# Tuning an antibody against an ABM domain-containing protein

A lysine projected from a short helix in the middle of this site on an ABM domain-containing protein, with a proline and a leucine nearby. The binder was an antibody Fv, mutated in rounds, each starting from the best design so far, called the template. All structures and binding changes were computed by a model that assessed predicted interfaces, and none was measured.

Target sequence: MIIRWWRAVAGSDAVLQQYAAHLERNTFAEMAELPGHLGATIAVKVGGTDNELVVTSLWSDLDAAGHFEQGAFDDAVVKPSTQKLLKSFDLKVEYFETLVTTGILDKD

Starting antibody: VH: QVQLQQSGAELVRPGTSVKISCKASGYSSKNLSIGWVKQRPGHGLEWIGDILLGDGEANYNEKFKGKATLTADTSSSTAYMQLSSLTSEDSAVYFCATPIRNGEYWGQGTTLTVSS VL: DIQMTQSSSSFSVSLGDRTTITCKASEDVEVFVAWFQQKPGNAPRLLISGADSLATGVPSRFSGSGSGKDYTLSITSLQTEDVATYYCQQFYSDPETFGGGTKLEIK

Predicted starting complex, target first:
Amino acid sequence: MIIRWWRAVAGSDAVLQQYAAHLERNTFAEMAELPGHLGATIAVKVGGTDNELVVTSLWSDLDAAGHFEQGAFDDAVVKPSTQKLLKSFDLKVEYFETLVTTGILDKD
Amino acid sequence: QVQLQQSGAELVRPGTSVKISCKASGYSSKNLSIGWVKQRPGHGLEWIGDILLGDGEANYNEKFKGKATLTADTSSSTAYMQLSSLTSEDSAVYFCATPIRNGEYWGQGTTLTVSS
Amino acid sequence: DIQMTQSSSSFSVSLGDRTTITCKASEDVEVFVAWFQQKPGNAPRLLISGADSLATGVPSRFSGSGSGKDYTLSITSLQTEDVATYYCQQFYSDPETFGGGTKLEIK
Repeated sequence: MIIRWWRAVAGSDAVLQQYAAHLERNTFAEMAELPGHLGATIAVKVGGTDNELVVTSLWSDLDAAGHFEQGAFDDAVVKPSTQKLLKSFDLKVEYFETLVTTGILDKD
Repeated sequence: QVQLQQSGAELVRPGTSVKISCKASGYSSKNLSIGWVKQRPGHGLEWIGDILLGDGEANYNEKFKGKATLTADTSSSTAYMQLSSLTSEDSAVYFCATPIRNGEYWGQGTTLTVSS
Repeated sequence: DIQMTQSSSSFSVSLGDRTTITCKASEDVEVFVAWFQQKPGNAPRLLISGADSLATGVPSRFSGSGSGKDYTLSITSLQTEDVATYYCQQFYSDPETFGGGTKLEIK
């Protein structure tokens, strides 16, 4: 199972909350229709001084995550509207292969 | 740090075409998007469309489909807008802009005058 | 298309005063709102994005607020260099659309 990991910073808590709601209705809803998609979440860093967030999605394999076709496979494709909305964001996506999964993440 | 440099003013006849360039410097990424905006004297701002430099994918305001064609040259970090079948309604200042890192950078504008 | 309406086309205000410019969207735009300043002969300058996030290099006397359909740009301690036209923009849904502009003048 593959974890796709992308970080950003919102300029305010209000922007963070609205971006999270926007992702749930749009990007996460779209990903849910893709073969090999296993789930997604957006989370805010606890105890930080910024509105640092991470968007995490889970995929059956690297091909399902849909990223080999872009020049450098780990380039983040960020919509212009998201680029306008957020204070900063990662230009690269990080991928992790899971070693152990349990609980709510263990859904085969 | 990001700079957008547009091509110079154009004076053209009705019915012709013109191609305006927008060169990005100070930032190089395939995810760079260049948007285009029209401003006529006494009128507000109108979004024409945008293009992603990495793959040349363009999105258009329906109002400008058939009028504007957006292209990109990734190797030179340059976006182009071609305006066709020019009329006096196309006389305006045209801006390019890119939304990078909670900022928006604008070109200096290109004045187009369509004179009969 | 989502319409952005700025209720006033111009304001005359005194130096040092506080002023607000409002913008109403025809639909909920979920804080996908930017504010721009434009002086004659120049390109627009981004002041605020995400309704309330100050752009780099913009003085702290500028602030933004709003949610849903209703958005506000505030300028405190008005200065002579703040004489300009101010535009709101929604970037929630294509086509992106701008308000009609509000010209700010000094009495």

Numbering runs sequentially along each chain. Antibody residues are labelled heavy-chain or light-chain, and the partners they touched belong to the target.

## Round 1

Heavy-chain Asn102Ser accompanied light-chain Ser49Thr/Asp52Leu/Phe91Leu. The asparagine had touched Lys87, the serine and aspartate had hydrogen-bonded to the Lys84 backbone and Ser12 respectively, and the phenylalanine had covered Ser81, Lys84 and Leu85.

A large predicted loss followed. The complex could not be modelled reliably, leaving the responsible mutation unknown.

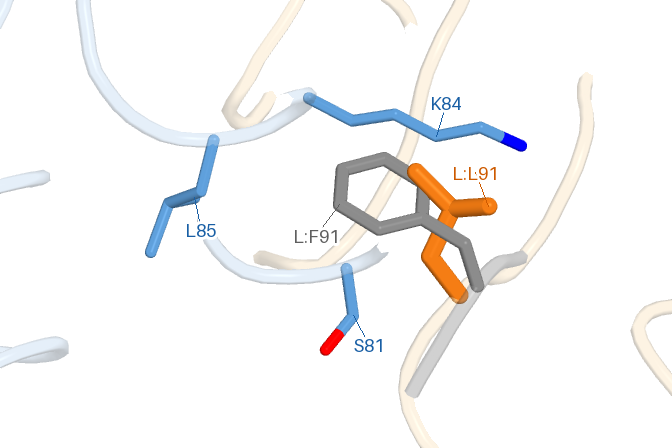
Light-chain Phe91Leu, laid onto the template's pose near Ser81, Lys84 and Leu85, with the old side chain gray, the new one orange and target residues blue. Here and below, any dashes link polar atoms that lie close in one sampled model; the text goes by what most predictions agree on, which may be fewer bonds.

## Round 2

Heavy-chain Ser33Tyr replaced a small neighbour of Pro80, and light-chain Glu96Trp removed a salt bridge to Lys84.

The pair brought a predicted gain and became the template. The tyrosine lay against Pro80, and the tryptophan against Pro80, Ser81 and Lys84. Aromatic faces suit proline rings and the hydrocarbon stem of lysine, which may have offset the missing charge pair.

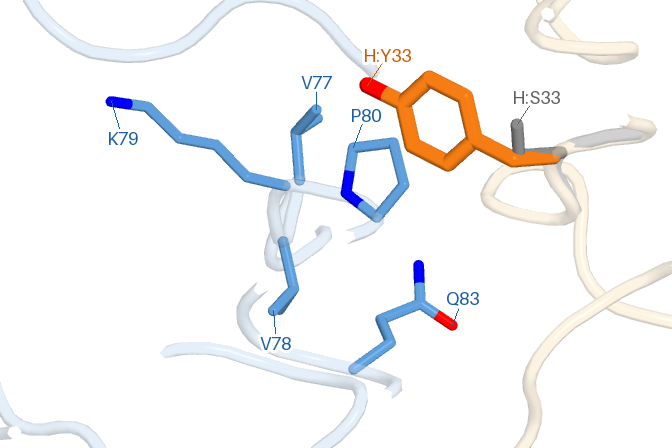
Heavy-chain Ser33Tyr beside the target stretch from Val77 to Pro80, and Gln83.

## Round 3

Heavy-chain Tyr27Met/Leu52Ile altered residues that grazed Leu91 and Val77, respectively. Light-chain Phe32Leu/Phe91Val removed rings that met at Ser81 and Leu85.

The predicted loss was large, with no dependable pose. Shrinking both rings may have left the helix poorly covered.

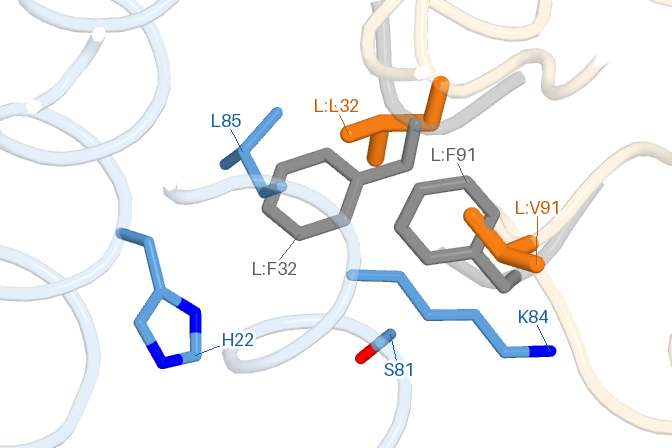
Light-chain Phe32Leu/Phe91Val with target His22, Ser81, Lys84 and Leu85.

## Round 4

Heavy-chain Tyr33Arg/Glu104Leu replaced the ring on Pro80 and an acid paired with Lys84.

This gave a large predicted loss and an uncertain structure. Adding positive charge while removing negative charge plausibly disfavored a surface bearing lysines.

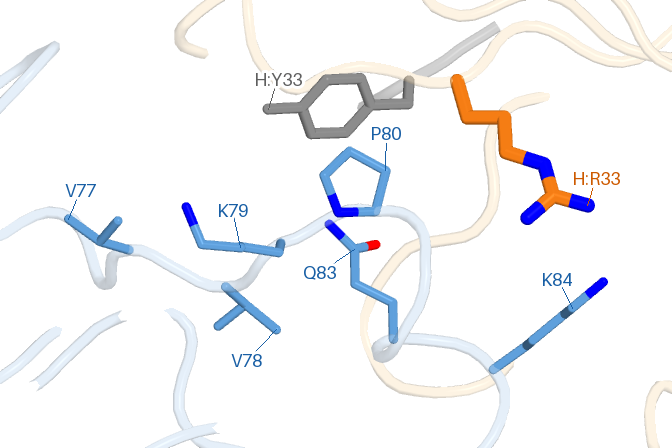
Heavy-chain Tyr33Arg near target Lys79, Pro80, Gln83 and Lys84.

## Round 5

Heavy-chain Asn102His changed a residue that touched Lys87 and shared a backbone hydrogen bond with Leu86. Light-chain Phe91Leu shortened the side chain over Ser81, Lys84 and Leu85.

The model returned a large predicted loss and could not place the antibody with confidence. Leucine may not substitute for a broad ring, although the histidine could also have contributed.

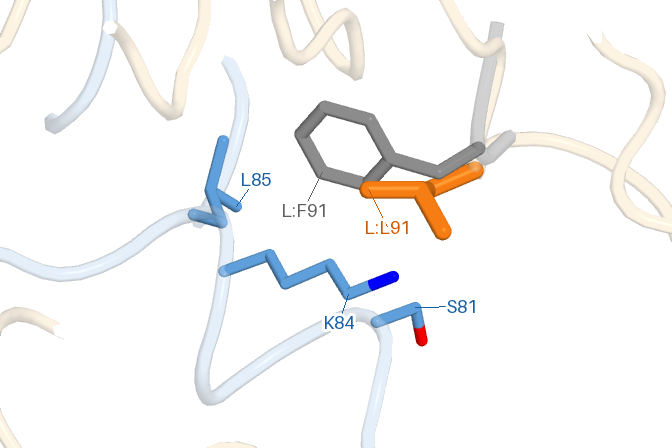
Light-chain Phe91Leu facing target Ser81, Lys84 and Leu85.

## Round 6

Light-chain Val31Leu/Gln89Met changed a valine resting on Val15 and Gln18 and a glutamine hydrogen-bonded to Lys84.

Predicted binding was essentially unchanged, so the template stayed. The leucine additionally reached Ala14, and the methionine touched Lys84 without hydrogen bonding, while heavy-chain Arg101 lost its hold on Phe89. These changes may have cancelled.

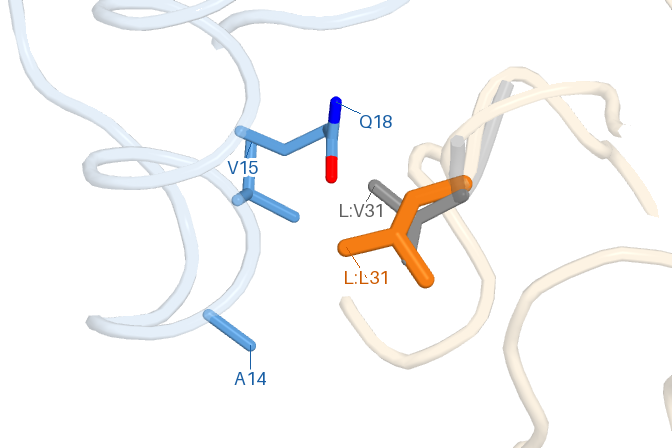
Light-chain Val31Leu beside target Ala14, Val15 and Gln18.

## Round 7

Heavy-chain Asp50Phe joined light-chain Val31Glu/Ser53Tyr/Trp96His. The aspartate had skimmed Pro80 and the serine Gly11, Ser12 and Val15. The valine had rested on Val15 and Gln18, and the tryptophan on Pro80, Ser81 and Lys84.

The outcome was a large predicted loss, without a trustworthy pose. Crowding by the new rings, or a charge beside nonpolar Val15, might explain it.

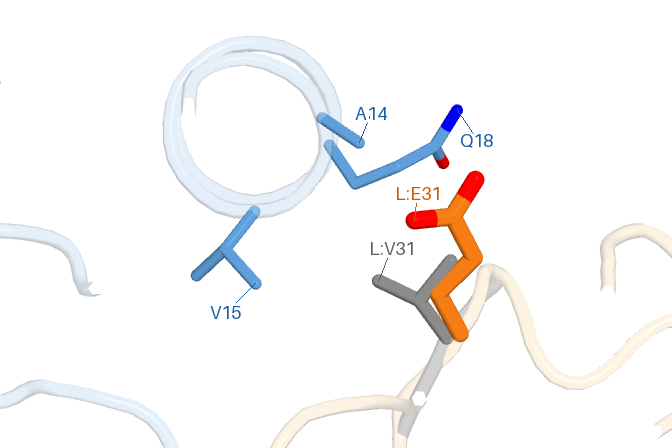
Light-chain Val31Glu laid onto the template's pose near target Ala14, Val15 and Gln18.

## Round 8

Heavy-chain Pro99Ser replaced a ring against Lys84, while light-chain Gly50Ser added a side chain where glycine just reached Val15 and Leu85.

Together they produced a large predicted loss. The heavy-chain serine met Gln83 instead, and the light-chain serine touched Val15 and Leu85 and hydrogen-bonded to the latter's backbone. Light-chain Asp52 lost its bond to Ser12. The proline and glycine may have maintained loop shapes that mattered more than added contacts.

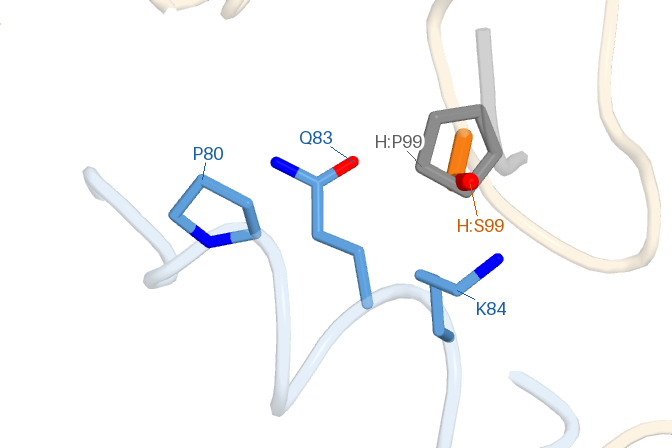
Heavy-chain Pro99Ser with target Pro80, Gln83 and Lys84.

## Round 9

Heavy-chain Asn31Gly/Pro99Asp/Asn102Tyr altered, in order, a hydrogen bond to the Ala76 backbone, a contact with Lys84, and contacts with Leu86 and Lys87. Light-chain Gly50Lys introduced a long side chain beside Val15 and Leu85.

No reliable complex emerged, and the predicted loss was large. Disturbed loop shape or crowding was possible, but neither was demonstrated.

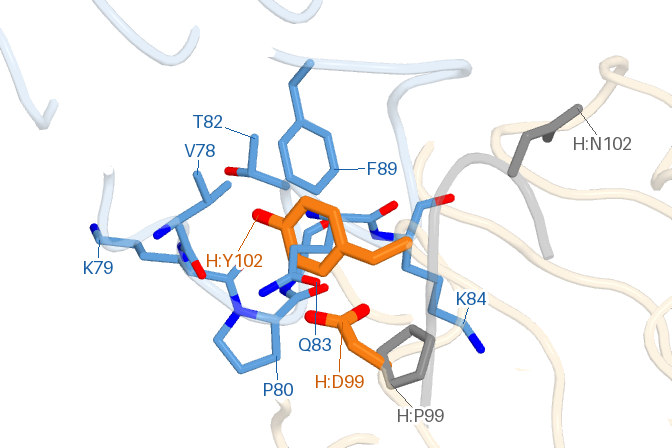
Heavy-chain Pro99Asp/Asn102Tyr laid onto the template's pose near target Pro80, Gln83, Lys84 and Phe89.

## Round 10

Heavy-chain Asn31Gln lengthened the amide bonded to the Ala76 backbone. Light-chain Tyr92Leu replaced a ring that only brushed His22 and Arg25.

A predicted gain made this the template. The glutamine hydrogen-bonded to the Leu91 backbone, while the leucine remained in faint contact with His22. The amide's longer reach may have helped, though it was not tested alone.

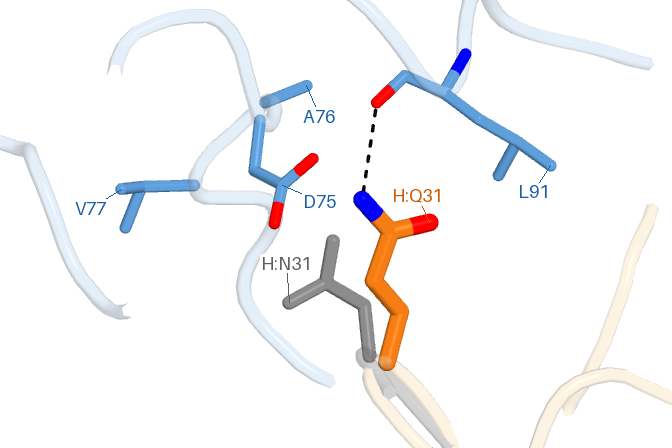
Heavy-chain Asn31Gln among target Asp75, Ala76, Val77 and Leu91.

## Round 11

Heavy-chain Asn102Gly removed the side chain against Lys87, and light-chain Trp96Glu restored an acid in place of the ring on Pro80, Ser81 and Lys84.

There was no appreciable predicted change, and the template was retained. The glycine only grazed Lys87 and the glutamate Lys84, but heavy-chain Gln31 gained contacts with Asp75 and Ala76, and heavy-chain Pro99 with Pro80. Neither replaced side chain appeared indispensable.

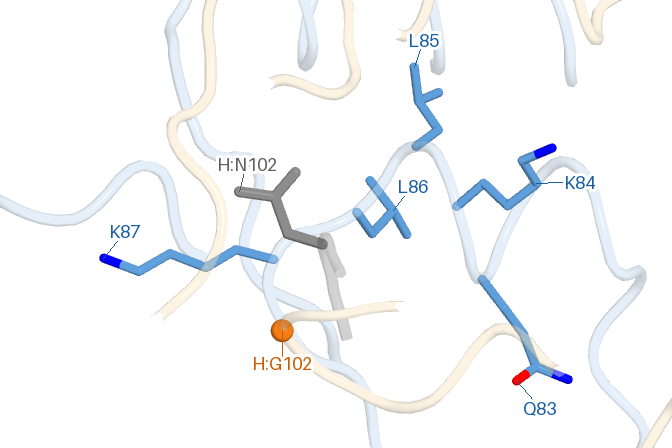
Heavy-chain Asn102Gly along the target stretch from Gln83 to Lys87.

## Round 12

Heavy-chain Gln31Tyr/Arg101Lys changed the amide bonded to Leu91 and an arginine loosely spanning Gln83, Leu86 through Phe89, and Leu91. Light-chain Ser53Gly/Phe91Leu trimmed a serine near Gly11, Ser12 and Val15 and the ring over Ser81, Lys84 and Leu85.

The variant suffered a large predicted loss, its pose unresolved. Removal of that light-chain ring was again a suspect.

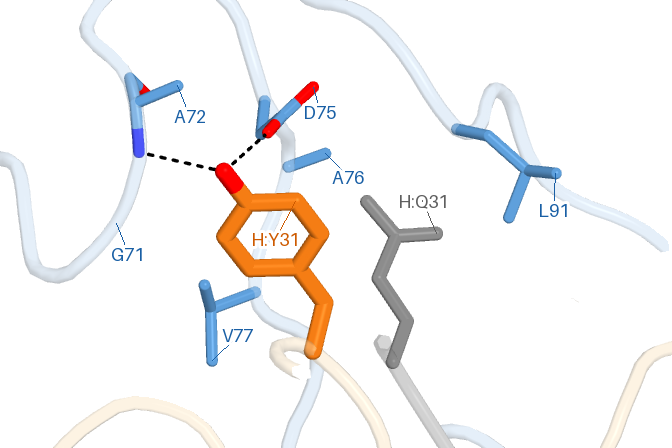
Heavy-chain Gln31Tyr near target Asp75, Ala76, Val77 and Leu91.

## Round 13

Heavy-chain Arg101Tyr/Gly103Asp replaced the loosely held arginine and a glycine without steady target contact. Light-chain Asp52Glu/Ser53Val changed the acid bonded to Ser12 and the serine grazing Gly11, Ser12 and Val15.

These mutations yielded a predicted gain and were carried forward. The tyrosine settled against Lys87, Ser88 and Phe89, with a backbone hydrogen bond to Gln83. The glutamate both bonded to and rested on Ser12, the valine met Gly11, and the new aspartate made no steady contact. Heavy-chain Gln31 also bonded to Ala76, and light-chain Glu30 to His22. A rigid ring may have suited the target strand better than a flexible cation, but the credit could not be divided.

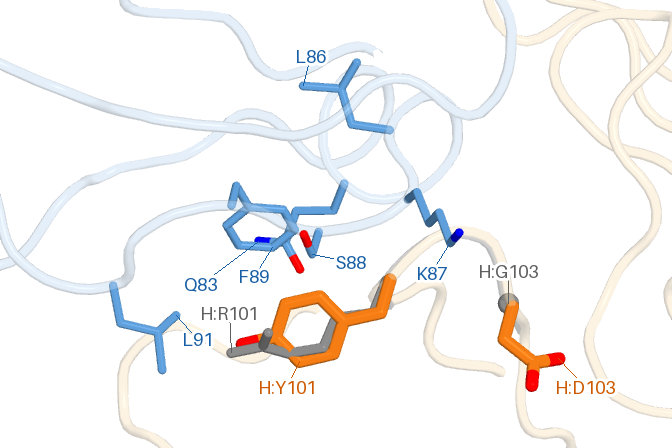
Heavy-chain Arg101Tyr/Gly103Asp with target Gln83, Lys87, Ser88 and Phe89.

## Round 14

Heavy-chain Gln31Asp/Tyr33Glu put acids in place of the glutamine engaging Asp75, Ala76, Gln83 and Leu91 and the tyrosine covering Lys79 and Pro80.

The result was a predicted loss. The aspartate had no steady partner, and the glutamate scarcely reached Pro80. Aspartate cannot donate side-chain hydrogen bonds as glutamine does, and the target's Asp75 may have repelled it.

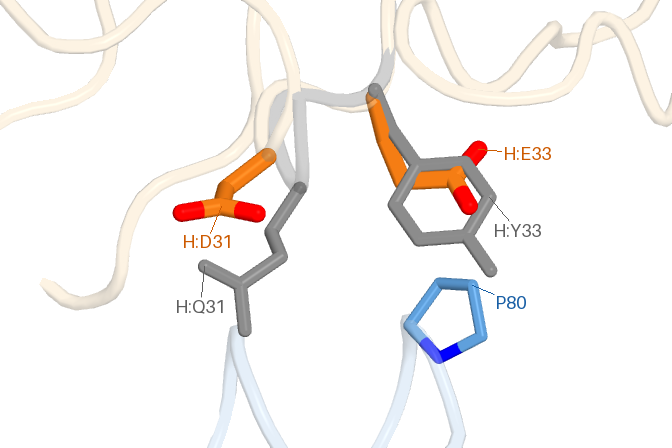
Heavy-chain Gln31Asp/Tyr33Glu near target Pro80, with the template laid onto the new pose.

## Round 15

Heavy-chain Asn102Leu/Glu104Trp replaced the asparagine beside Leu86 and Lys87 and the glutamate salt-bridged to Lys84.

This incurred a large predicted loss. The leucine lost steady contact, and the tryptophan lay against Lys84 without balancing its charge. Since glycine had been tolerated in place of the asparagine, the missing salt bridge or the added bulk seemed likelier causes.

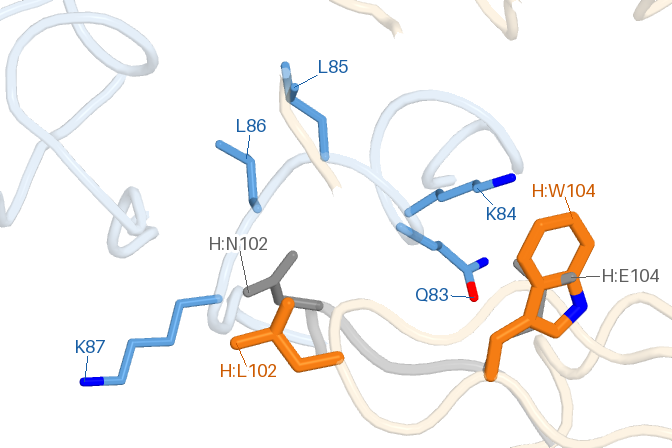
Heavy-chain Asn102Leu/Glu104Trp beside the target stretch from Gln83 to Lys87.

## Round 16

Heavy-chain Asp50Tyr, at the edge of Pro80, accompanied light-chain Gly50Phe/Glu52Tyr/Trp96Ser. The glycine had bordered Val15 and Leu85, the glutamate had bonded to Ser12, and the tryptophan had covered Pro80, Ser81 and Lys84.

The predicted loss was large and the binding mode uncertain. There was probably little room for a ring in the glycine's place.

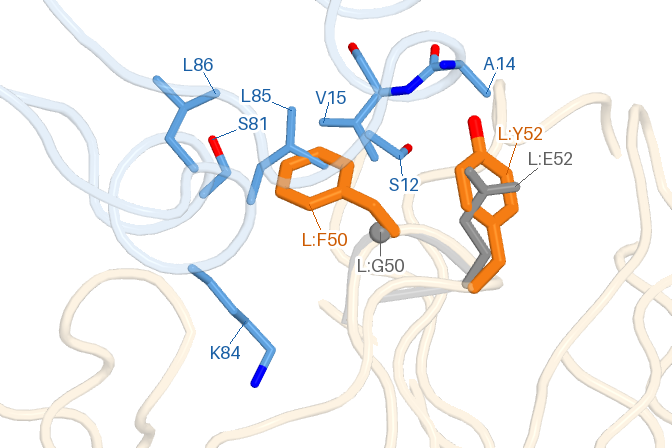
Light-chain Gly50Phe/Glu52Tyr laid onto the template's pose near target Ser12, Val15 and Leu85.

## Round 17

Light-chain Phe32Leu/Leu92Ile replaced the ring spanning His22, Ser81 and Leu85 and a leucine just reaching His22.

A predicted loss resulted. The new leucine touched Gln18 and Leu85, the isoleucine had no steady contact, and light-chain Glu30 shifted its hydrogen bond from His22 to Gln18. Leucine apparently bridged the two target helices less well than phenylalanine.

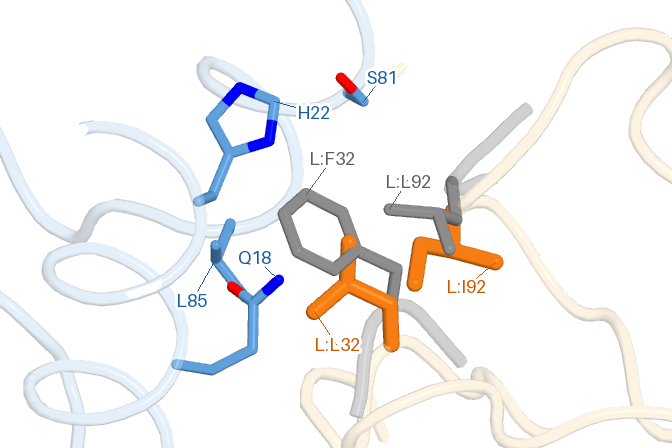
Light-chain Phe32Leu/Leu92Ile with target Gln18, His22, Ser81 and Leu85.

## Round 18

Light-chain Gly50Asp/Leu92Ile changed the glycine beside Val15 and Leu85 and the leucine brushing His22.

The pair gave a predicted loss. The isoleucine rested on His22 and the aspartate against Val15 and Leu85, while backbone hydrogen bonds to Lys84 from light-chain Ser49, and to Leu91 from heavy-chain Gln31, disappeared. As with earlier replacements of this glycine, a side chain may have disturbed a close fit.

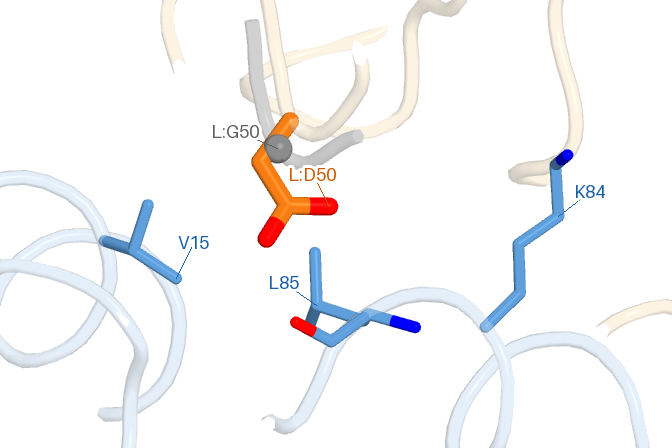
Light-chain Gly50Asp beside target Val15, Lys84 and Leu85.

## What the predictions favored

The best design came from round 13, with a confidently modelled interface and a large predicted gain over the start. It carried heavy-chain Asn31Gln/Ser33Tyr/Arg101Tyr/Gly103Asp and light-chain Asp52Glu/Ser53Val/Tyr92Leu/Glu96Trp.

Final antibody: VH: QVQLQQSGAELVRPGTSVKISCKASGYSSKQLYIGWVKQRPGHGLEWIGDILLGDGEANYNEKFKGKATLTADTSSSTAYMQLSSLTSEDSAVYFCATPIYNDEYWGQGTTLTVSS VL: DIQMTQSSSSFSVSLGDRTTITCKASEDVEVFVAWFQQKPGNAPRLLISGAEVLATGVPSRFSGSGSGKDYTLSITSLQTEDVATYYCQQFLSDPWTFGGGTKLEIK

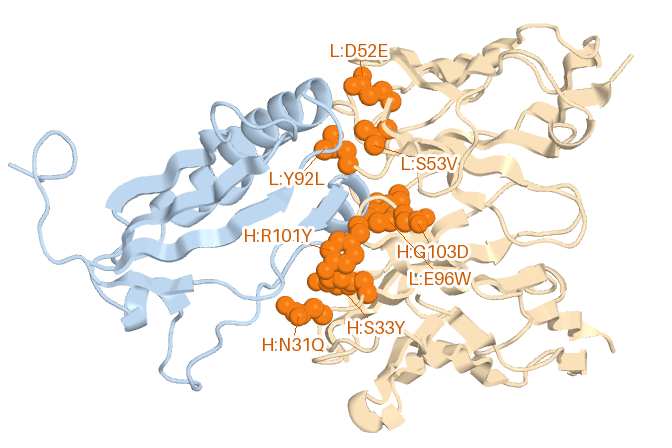
The final complex, with the target pale blue, the antibody pale orange and side chains differing from the start as orange spheres.

The predictions favored enclosing the target's Lys84 with an acid at heavy-chain 104, proline at heavy-chain 99 and phenylalanine at light-chain 91. Further aromatic rings suited the surrounding surface: heavy-chain Tyr33 on Pro80, heavy-chain Tyr101 along Lys87 to Phe89, and light-chain Phe32 between His22 and Leu85. At the edges, a long amide at heavy-chain 31 reached target backbone, and an acid at light-chain 52 bonded to Ser12. Light-chain 31, 89 and 96 tolerated some change.

The changes to avoid were shrinking either light-chain phenylalanine, placing charge at heavy-chain 33, replacing heavy-chain Pro99 or Glu104, and adding any side chain at light-chain Gly50. Every variant containing one of these gave a predicted loss, although none was tested alone.